The target is ubiquitin-conjugating enzyme E2 2.

Target sequence: MSTPARRRLMRDFKRMKEDAPPGVSASPLPDNVMVWNAMIIGPADTPYEDGTFRLLLEFDEEYPNKPPHVKFLSEMFHPNVYANGEICLDILQNRWTPTYDVASILTSIQSLFNDPNPASPANVEAATLFKDHKSQYVKRVKETVEKSWEDDMDDMDDDDDDDDDDDDDEAD

Starting minibinder sequence: GLPEAIAKYRYLRKVMAEIFEASMALRESGSEEAARRLRRVIAREEEARRRAREAWREVIEERRAQ

Here is the predicted structure of the unmutated complex.
């Protein structure tokens, strides 16, 4: 059964498949067009550079009249990202309009890496370090960048006996 | 290096989108052809994941050596 929200999400999927903005990707779960996995690559010239940060987007039937629920699945250290991965961003709240789509949501979130918003401190430690202790801020962010590479690959198909009983010379 | 790892990761994400399309096609047709296509795309995802993991492992090792 096709609903207006589902028809709009199929249009969003076509845009992401054919004309995704640089550094972002997203697609629905195989069996549920209302839940999407997404990824944002950290922008160049930020401490986030080359991080592969995963997100989950959850839509309901009021989309696009209401924003989706969006959260990071990757561990984040950013002034506008809560510890549970939720994002303090105005377009996901009171500045939402139905003209936003998956691509523009993701590019708006990606822009927070260039321009953290000090008026919305979801993570006070990150906001404090960003303002007053920039070298420590950068160090903490770089730790999450490296973790994003490792955590994103943890669920990959490795020949995983877990305890390395059959360890085959690191070639996998 | 890093450029190759990112390229392999982008390819993996592209294959994941193909799984969604193949799953939708199987639900619509129920045909054995659609089922075989889905199985092939799943196998491609497994291979793409393995190659992306290998490429990222190399990047991590290079950074630790620096």

Every structure and outcome here is a computed prediction, and none has been tested by experiment.

Would a variant with the binder's Arg63 to Tyr be preferred over the incumbent, the best design so far, which for now is the starting sequence?

Prediction: No, the incumbent is expected to bind far better. Arg63, on the binder's second helix, rests against the target's Trp149. With tyrosine, the binder has no reliably modelled position. A flexible, positively charged side chain may suit the tryptophan ring and its acidic surroundings better than a stiff, neutral one.

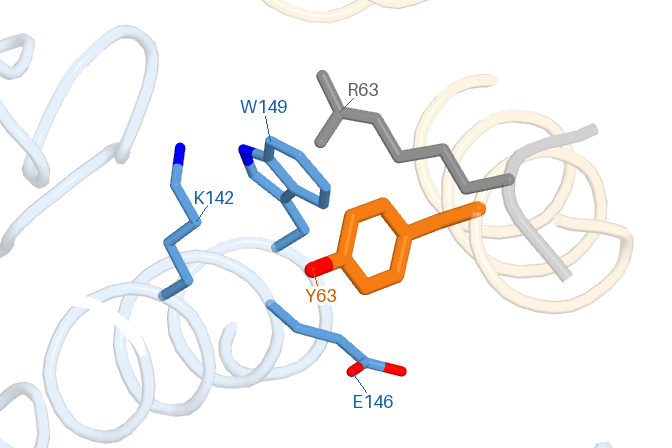
Arg63 to Tyr, with the old side chain in gray, the new one in orange, and target residues Lys142, Glu146 and Trp149 in blue. These views use one predicted model apiece and draw its polar contacts as dashes; the description keeps to bonds found in a majority of the models.

Compared with the incumbent, does Phe20 to Leu improve binding?

Prediction: No, predicted binding declines sharply. Phe20, on the first helix, nestles among the target's Met10, Phe13, Pro28, Pro30 and Val33. The variant's placement is uncertain, but leucine, though hydrophobic, is probably too small to cover this patch.

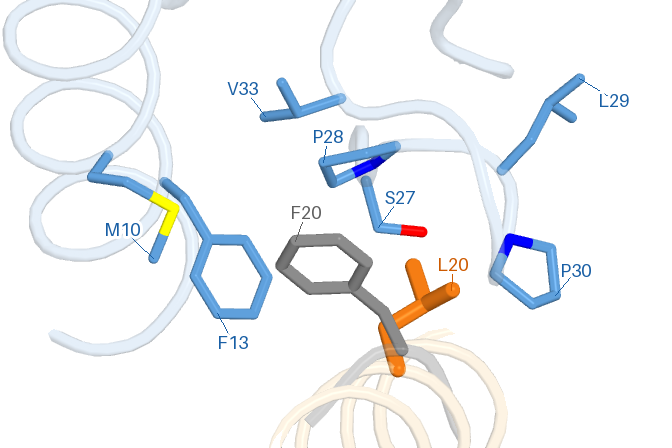
Phe20 to Leu, overlaid on the incumbent's pose, among target Met10, Phe13, Pro28, Pro30 and Val33.

What is the net effect of mutating Ser23 to Arg?

Prediction: A net loss in computed binding. Ser23, on the first helix, lies against Pro30 in a target loop. Arginine's contacts cannot be assigned with confidence, though its bulk may crowd a spot where helix and loop come close.

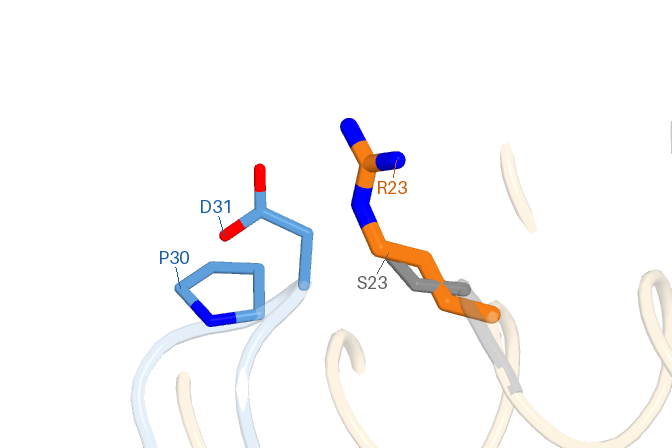
Ser23 to Arg beside target Pro30 and Asp31.

Is Phe20 to His an upgrade over the incumbent?

Prediction: No, it is a large predicted downgrade, with no dependable placement on the target. Histidine keeps a flat ring but is smaller and more polar, a likely mismatch for the greasy patch around the target's Phe13. Together with the leucine result, this suggests that both size and hydrophobicity matter here.

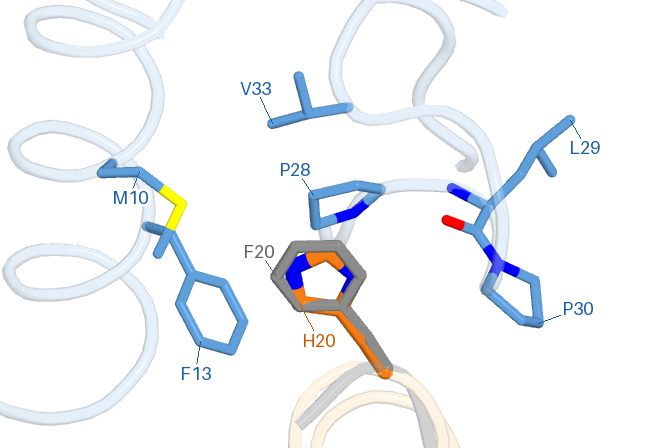
Phe20 to His, overlaid on the incumbent's pose, among target Met10, Phe13, Pro28, Pro30 and Val33.

Does the Arg64 to Leu variant bind more tightly than the incumbent?

Prediction: No, modelled binding is weaker. Near the end of the second helix, Arg64 forms a salt bridge with the target's Glu150. The variant's geometry is unclear, but leucine has no charge to pair with glutamate, which plausibly explains the loss.

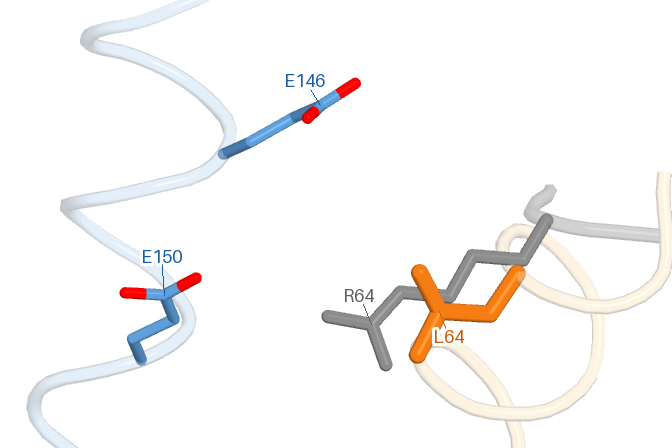
Arg64 to Leu near target Glu146 and Glu150.

Does Arg13 to Leu hurt binding?

Prediction: Yes, it is expected to hurt. Arg13 reaches from the first helix to Met39 on a target strand. Leucine might seem a natural partner for methionine, yet the variant finds no convincing fit. Its shorter, branched side chain may cover the strand less well.

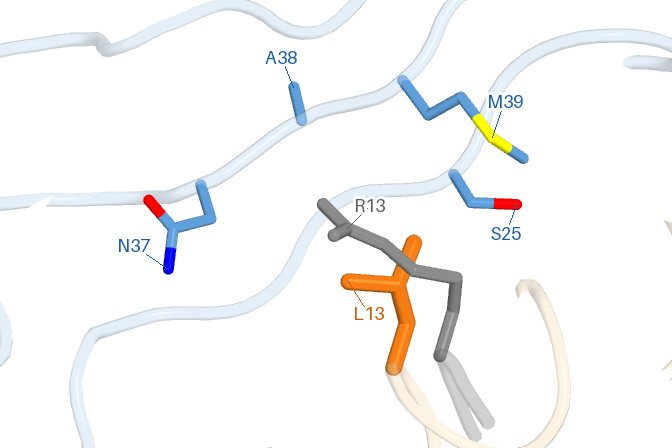
Arg13 to Leu near target Ser25, Asn37, Ala38 and Met39.

Would Glu21 to Asp be preferred over the incumbent for engaging the target?

Prediction: No, the incumbent is predicted to bind better. Glu21, on the first helix, touches the target's Phe13 and forms a salt bridge with its Lys17. Aspartate's contacts are uncertain. It keeps the charge but is one carbon shorter, so reach seems to matter.

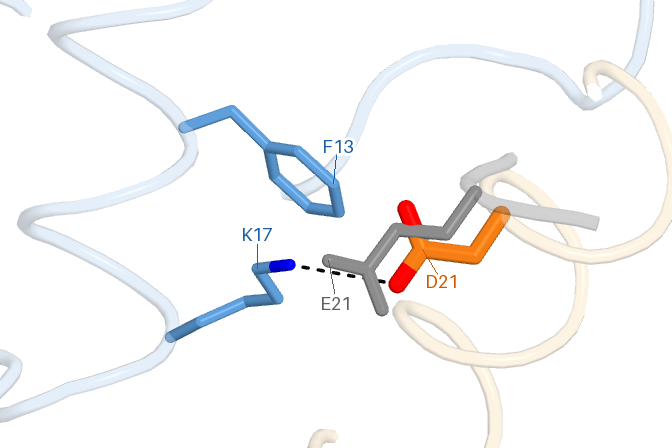
Glu21 to Asp beside target Phe13 and Lys17.

Does binding improve on the incumbent's with Arg64 to Asn?

Prediction: No, computed binding falls steeply, and the binder cannot be placed reliably. Like leucine, asparagine lacks the charge for a salt bridge to the target's Glu150, so polarity alone appears insufficient. The contacts do not explain why this loss is larger.

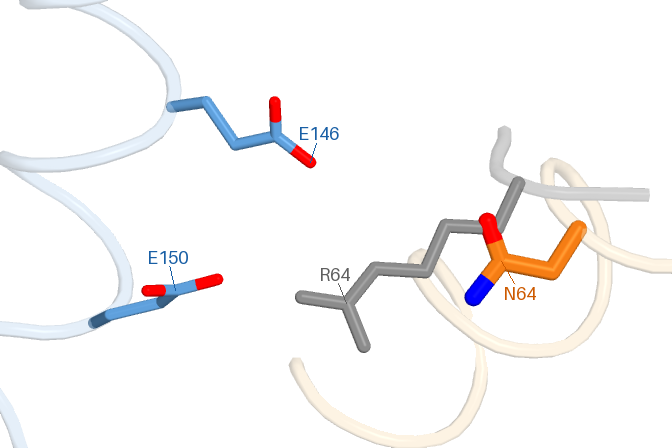
Arg64 to Asn, overlaid on the incumbent's pose, near target Glu146 and Glu150.

On balance, what does Arg53 to Glu do to binding?

Prediction: A large net loss is expected. Arg53, on the second helix, contacts the target's Met153, near the start of a tail crowded with aspartates. No trustworthy arrangement emerges for the variant, but swapping a positive charge for a negative one probably repels that tail.

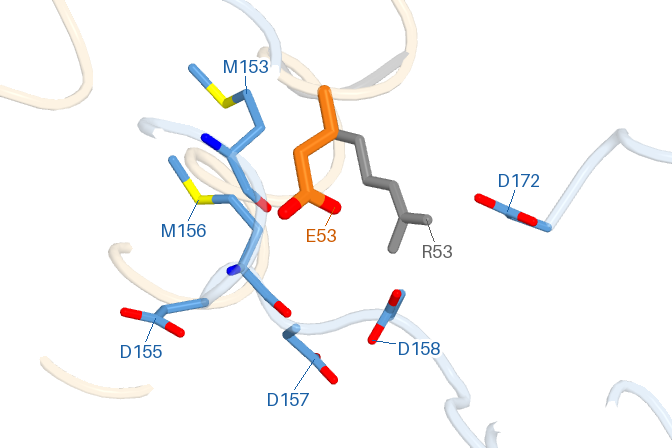
Arg53 to Glu, overlaid on the incumbent's pose, with target Met153, Met156 and nearby aspartates.

Is Ala17 to Leu combined with Glu21 to Gln an upgrade?

Prediction: No, it is modelled as a severe downgrade. Both original residues meet the target's Phe13 from the first helix, and the variant's contacts are unresolved. Leucine may crowd that ring, while neutral glutamine gives up the salt bridge to the target's Lys17. Either mutation, or both, could be responsible.

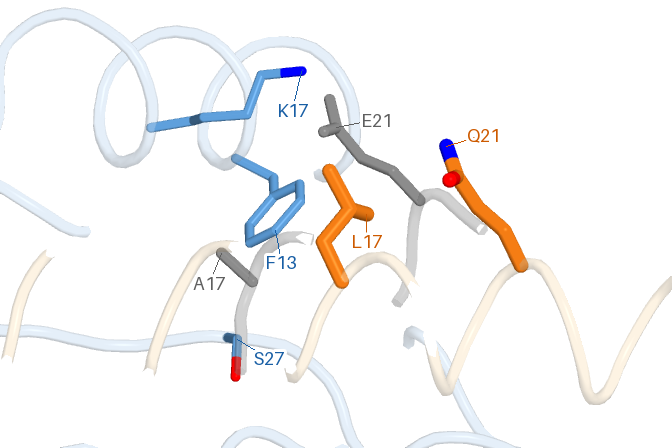
Ala17 to Leu and Glu21 to Gln near target Phe13, Lys17 and Ser27.

Does the Arg10 to Val variant hold the target more tightly than the incumbent does?

Prediction: Yes, predicted binding is far tighter, and this variant becomes the incumbent. Arg10, on the first helix, has no consistent target contact, and valine only grazes the target's Ile41. Elsewhere, the binder's Arg64 gains a salt bridge to the target's Glu146. Replacing a long, charged side chain with a compact, hydrophobic one may let the binder settle better, though so light a touch hardly explains the size of the gain.

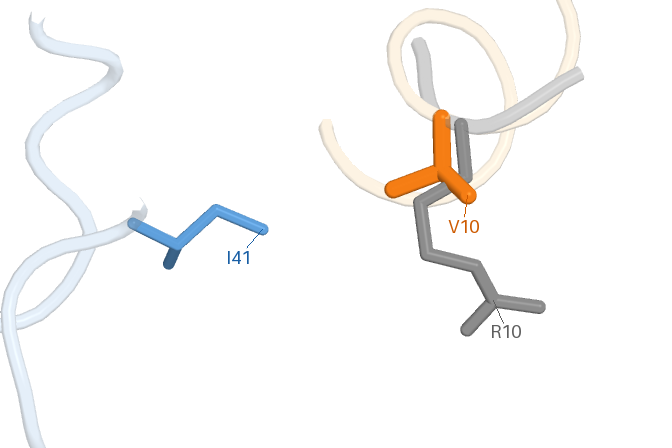
Arg10 to Val beside target Ile41.

Does Tyr9 to Pro hurt binding?

Prediction: Yes, computed binding suffers badly. Tyr9, on the first helix, lies against the target's Met39, Thr52 and Asp152, hydrogen bonding to the last. The variant has no clear seat on the target. Proline removes the aromatic ring and hydroxyl, and may also distort the helix because it cannot donate a backbone hydrogen bond.

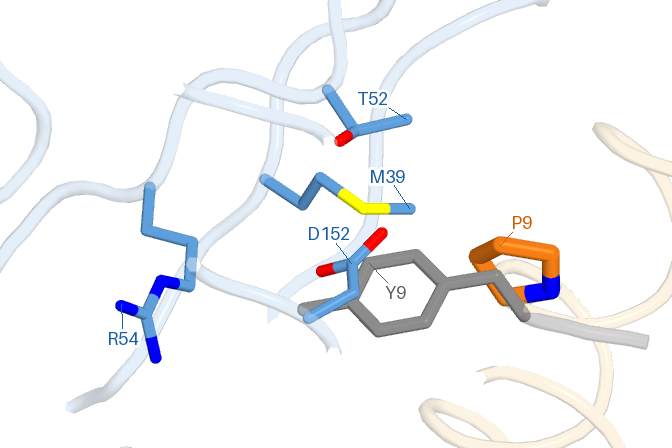
Tyr9 to Pro near target Met39, Thr52, Arg54 and Asp152.

Would Arg27 to Asn be preferred over the incumbent?

Prediction: No, the incumbent is expected to bind far better. Late in the first helix, Arg27 hydrogen bonds to the backbone of the target's Pro30. Asparagine makes no lasting target contact, probably because it is too short to reach the loop.

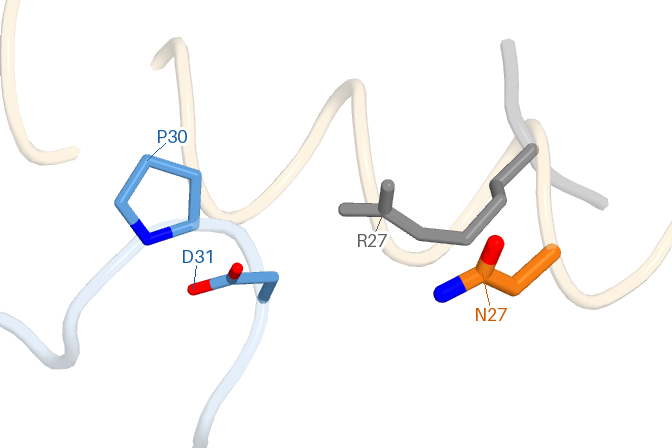
Arg27 to Asn near target Pro30 and Asp31.

Compared with the incumbent, does Arg13 to Tyr plus Ile19 to Val improve binding?

Prediction: Yes, modelled binding improves, and both mutations are carried forward. Where Arg13 touches only the target's Met39, tyrosine also spreads over its Ser25, Ala26, Asn37 and Ala38, hydrogen bonding to the Ala38 backbone. Further along the first helix, Val19 keeps isoleucine's contact with the target's Pro30. The binder's Met16 and Ala17 gain backbone hydrogen bonds to the target's Ser27, while Arg64 loses its bridge to the target's Glu146. A broad ring covering the strands, as leucine cannot, is a plausible explanation, but neither mutation is tested alone.

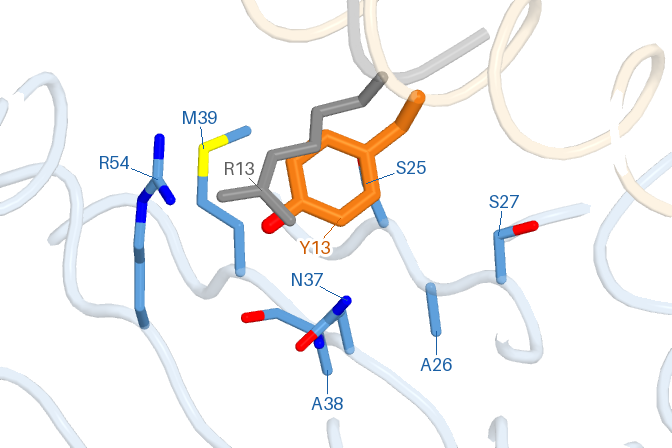
Arg13 to Tyr with target Ser25, Ala26, Ser27, Asn37, Ala38 and Met39.

What is the net effect of Tyr13 to Phe together with Ser23 to Ala?

Prediction: Essentially no net effect on predicted binding, so the incumbent stays. Phenylalanine covers the same target residues without the hydrogen bond to Ala38. Alanine still touches the target's Pro30 but loses the hydrogen bonds that Ser23 now makes to the Pro30 backbone and to the target's Asp31. Packing seems to matter more than these bonds, unless the two mutations offset each other.

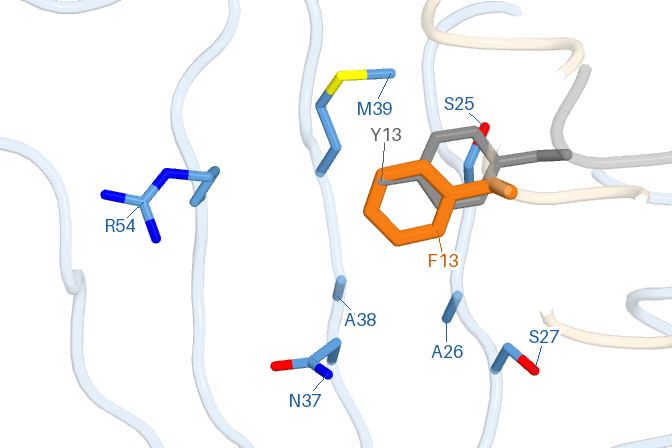
Tyr13 to Phe with target Ser25, Ala26, Asn37, Ala38 and Met39.

Is Trp56 to Phe an upgrade over the incumbent?

Prediction: Yes, it is a predicted upgrade, and it is kept. On the second helix, Trp56 contacts the target's Thr52 and Trp149, whereas phenylalanine touches only Trp149. The smaller ring may fit more comfortably, but the contacts alone do not explain the gain.

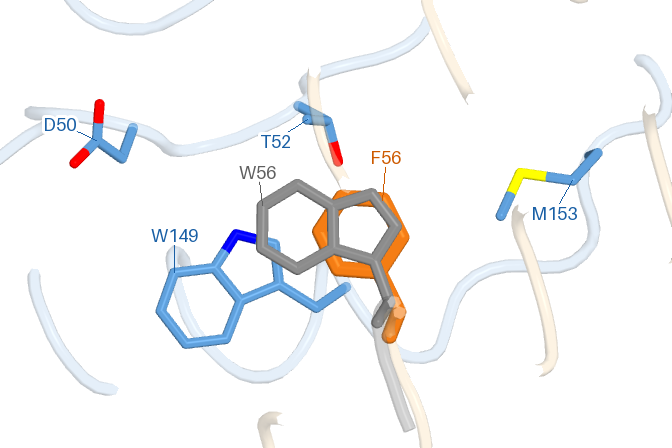
Trp56 to Phe near target Asp50, Thr52, Trp149 and Met153.

That variant is the best overall. It carries Arg10 to Val, Arg13 to Tyr, Ile19 to Val and Trp56 to Phe, has a confidently modelled interface, and is predicted to bind far better than the start.

Final sequence: GLPEAIAKYVYLYKVMAEVFEASMALRESGSEEAARRLRRVIAREEEARRRAREAFREVIEERRAQ

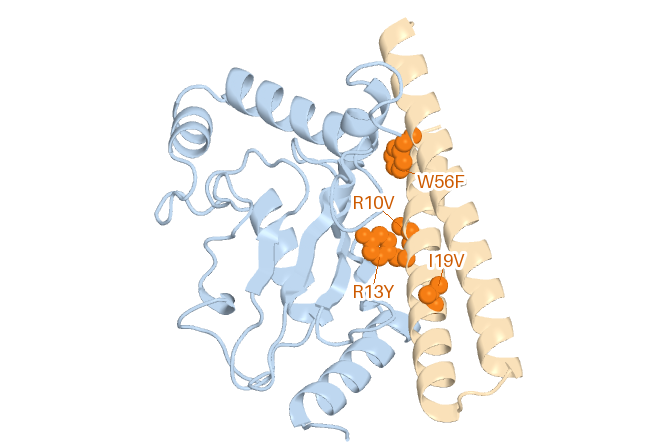
The final complex, with the target in pale blue, the binder in pale orange, and side chains that differ from the start as orange spheres.

So what does this target want? On the binder's first helix, the predictions favor aromatic rings: phenylalanine at 20 for the hydrophobic patch, and tyrosine at 9 and tyrosine or phenylalanine at 13 for the strands. They favor compact residues nearby, with valine at 10 and serine or alanine at 23. Long, charged side chains are preferred at 21, where glutamate reaches the target's Lys17, and at 27, where arginine reaches its Pro30 and Asp31.

On the second helix, they favor Phe56 and Arg63 against the target's Trp149, and Arg64 paired with its Glu146 and Glu150. They argue against shortening or neutralizing those charge pairs, placing a negative charge at 53 near the acidic tail, adding bulk at 23, making position 20 smaller or more polar, and putting proline at 9.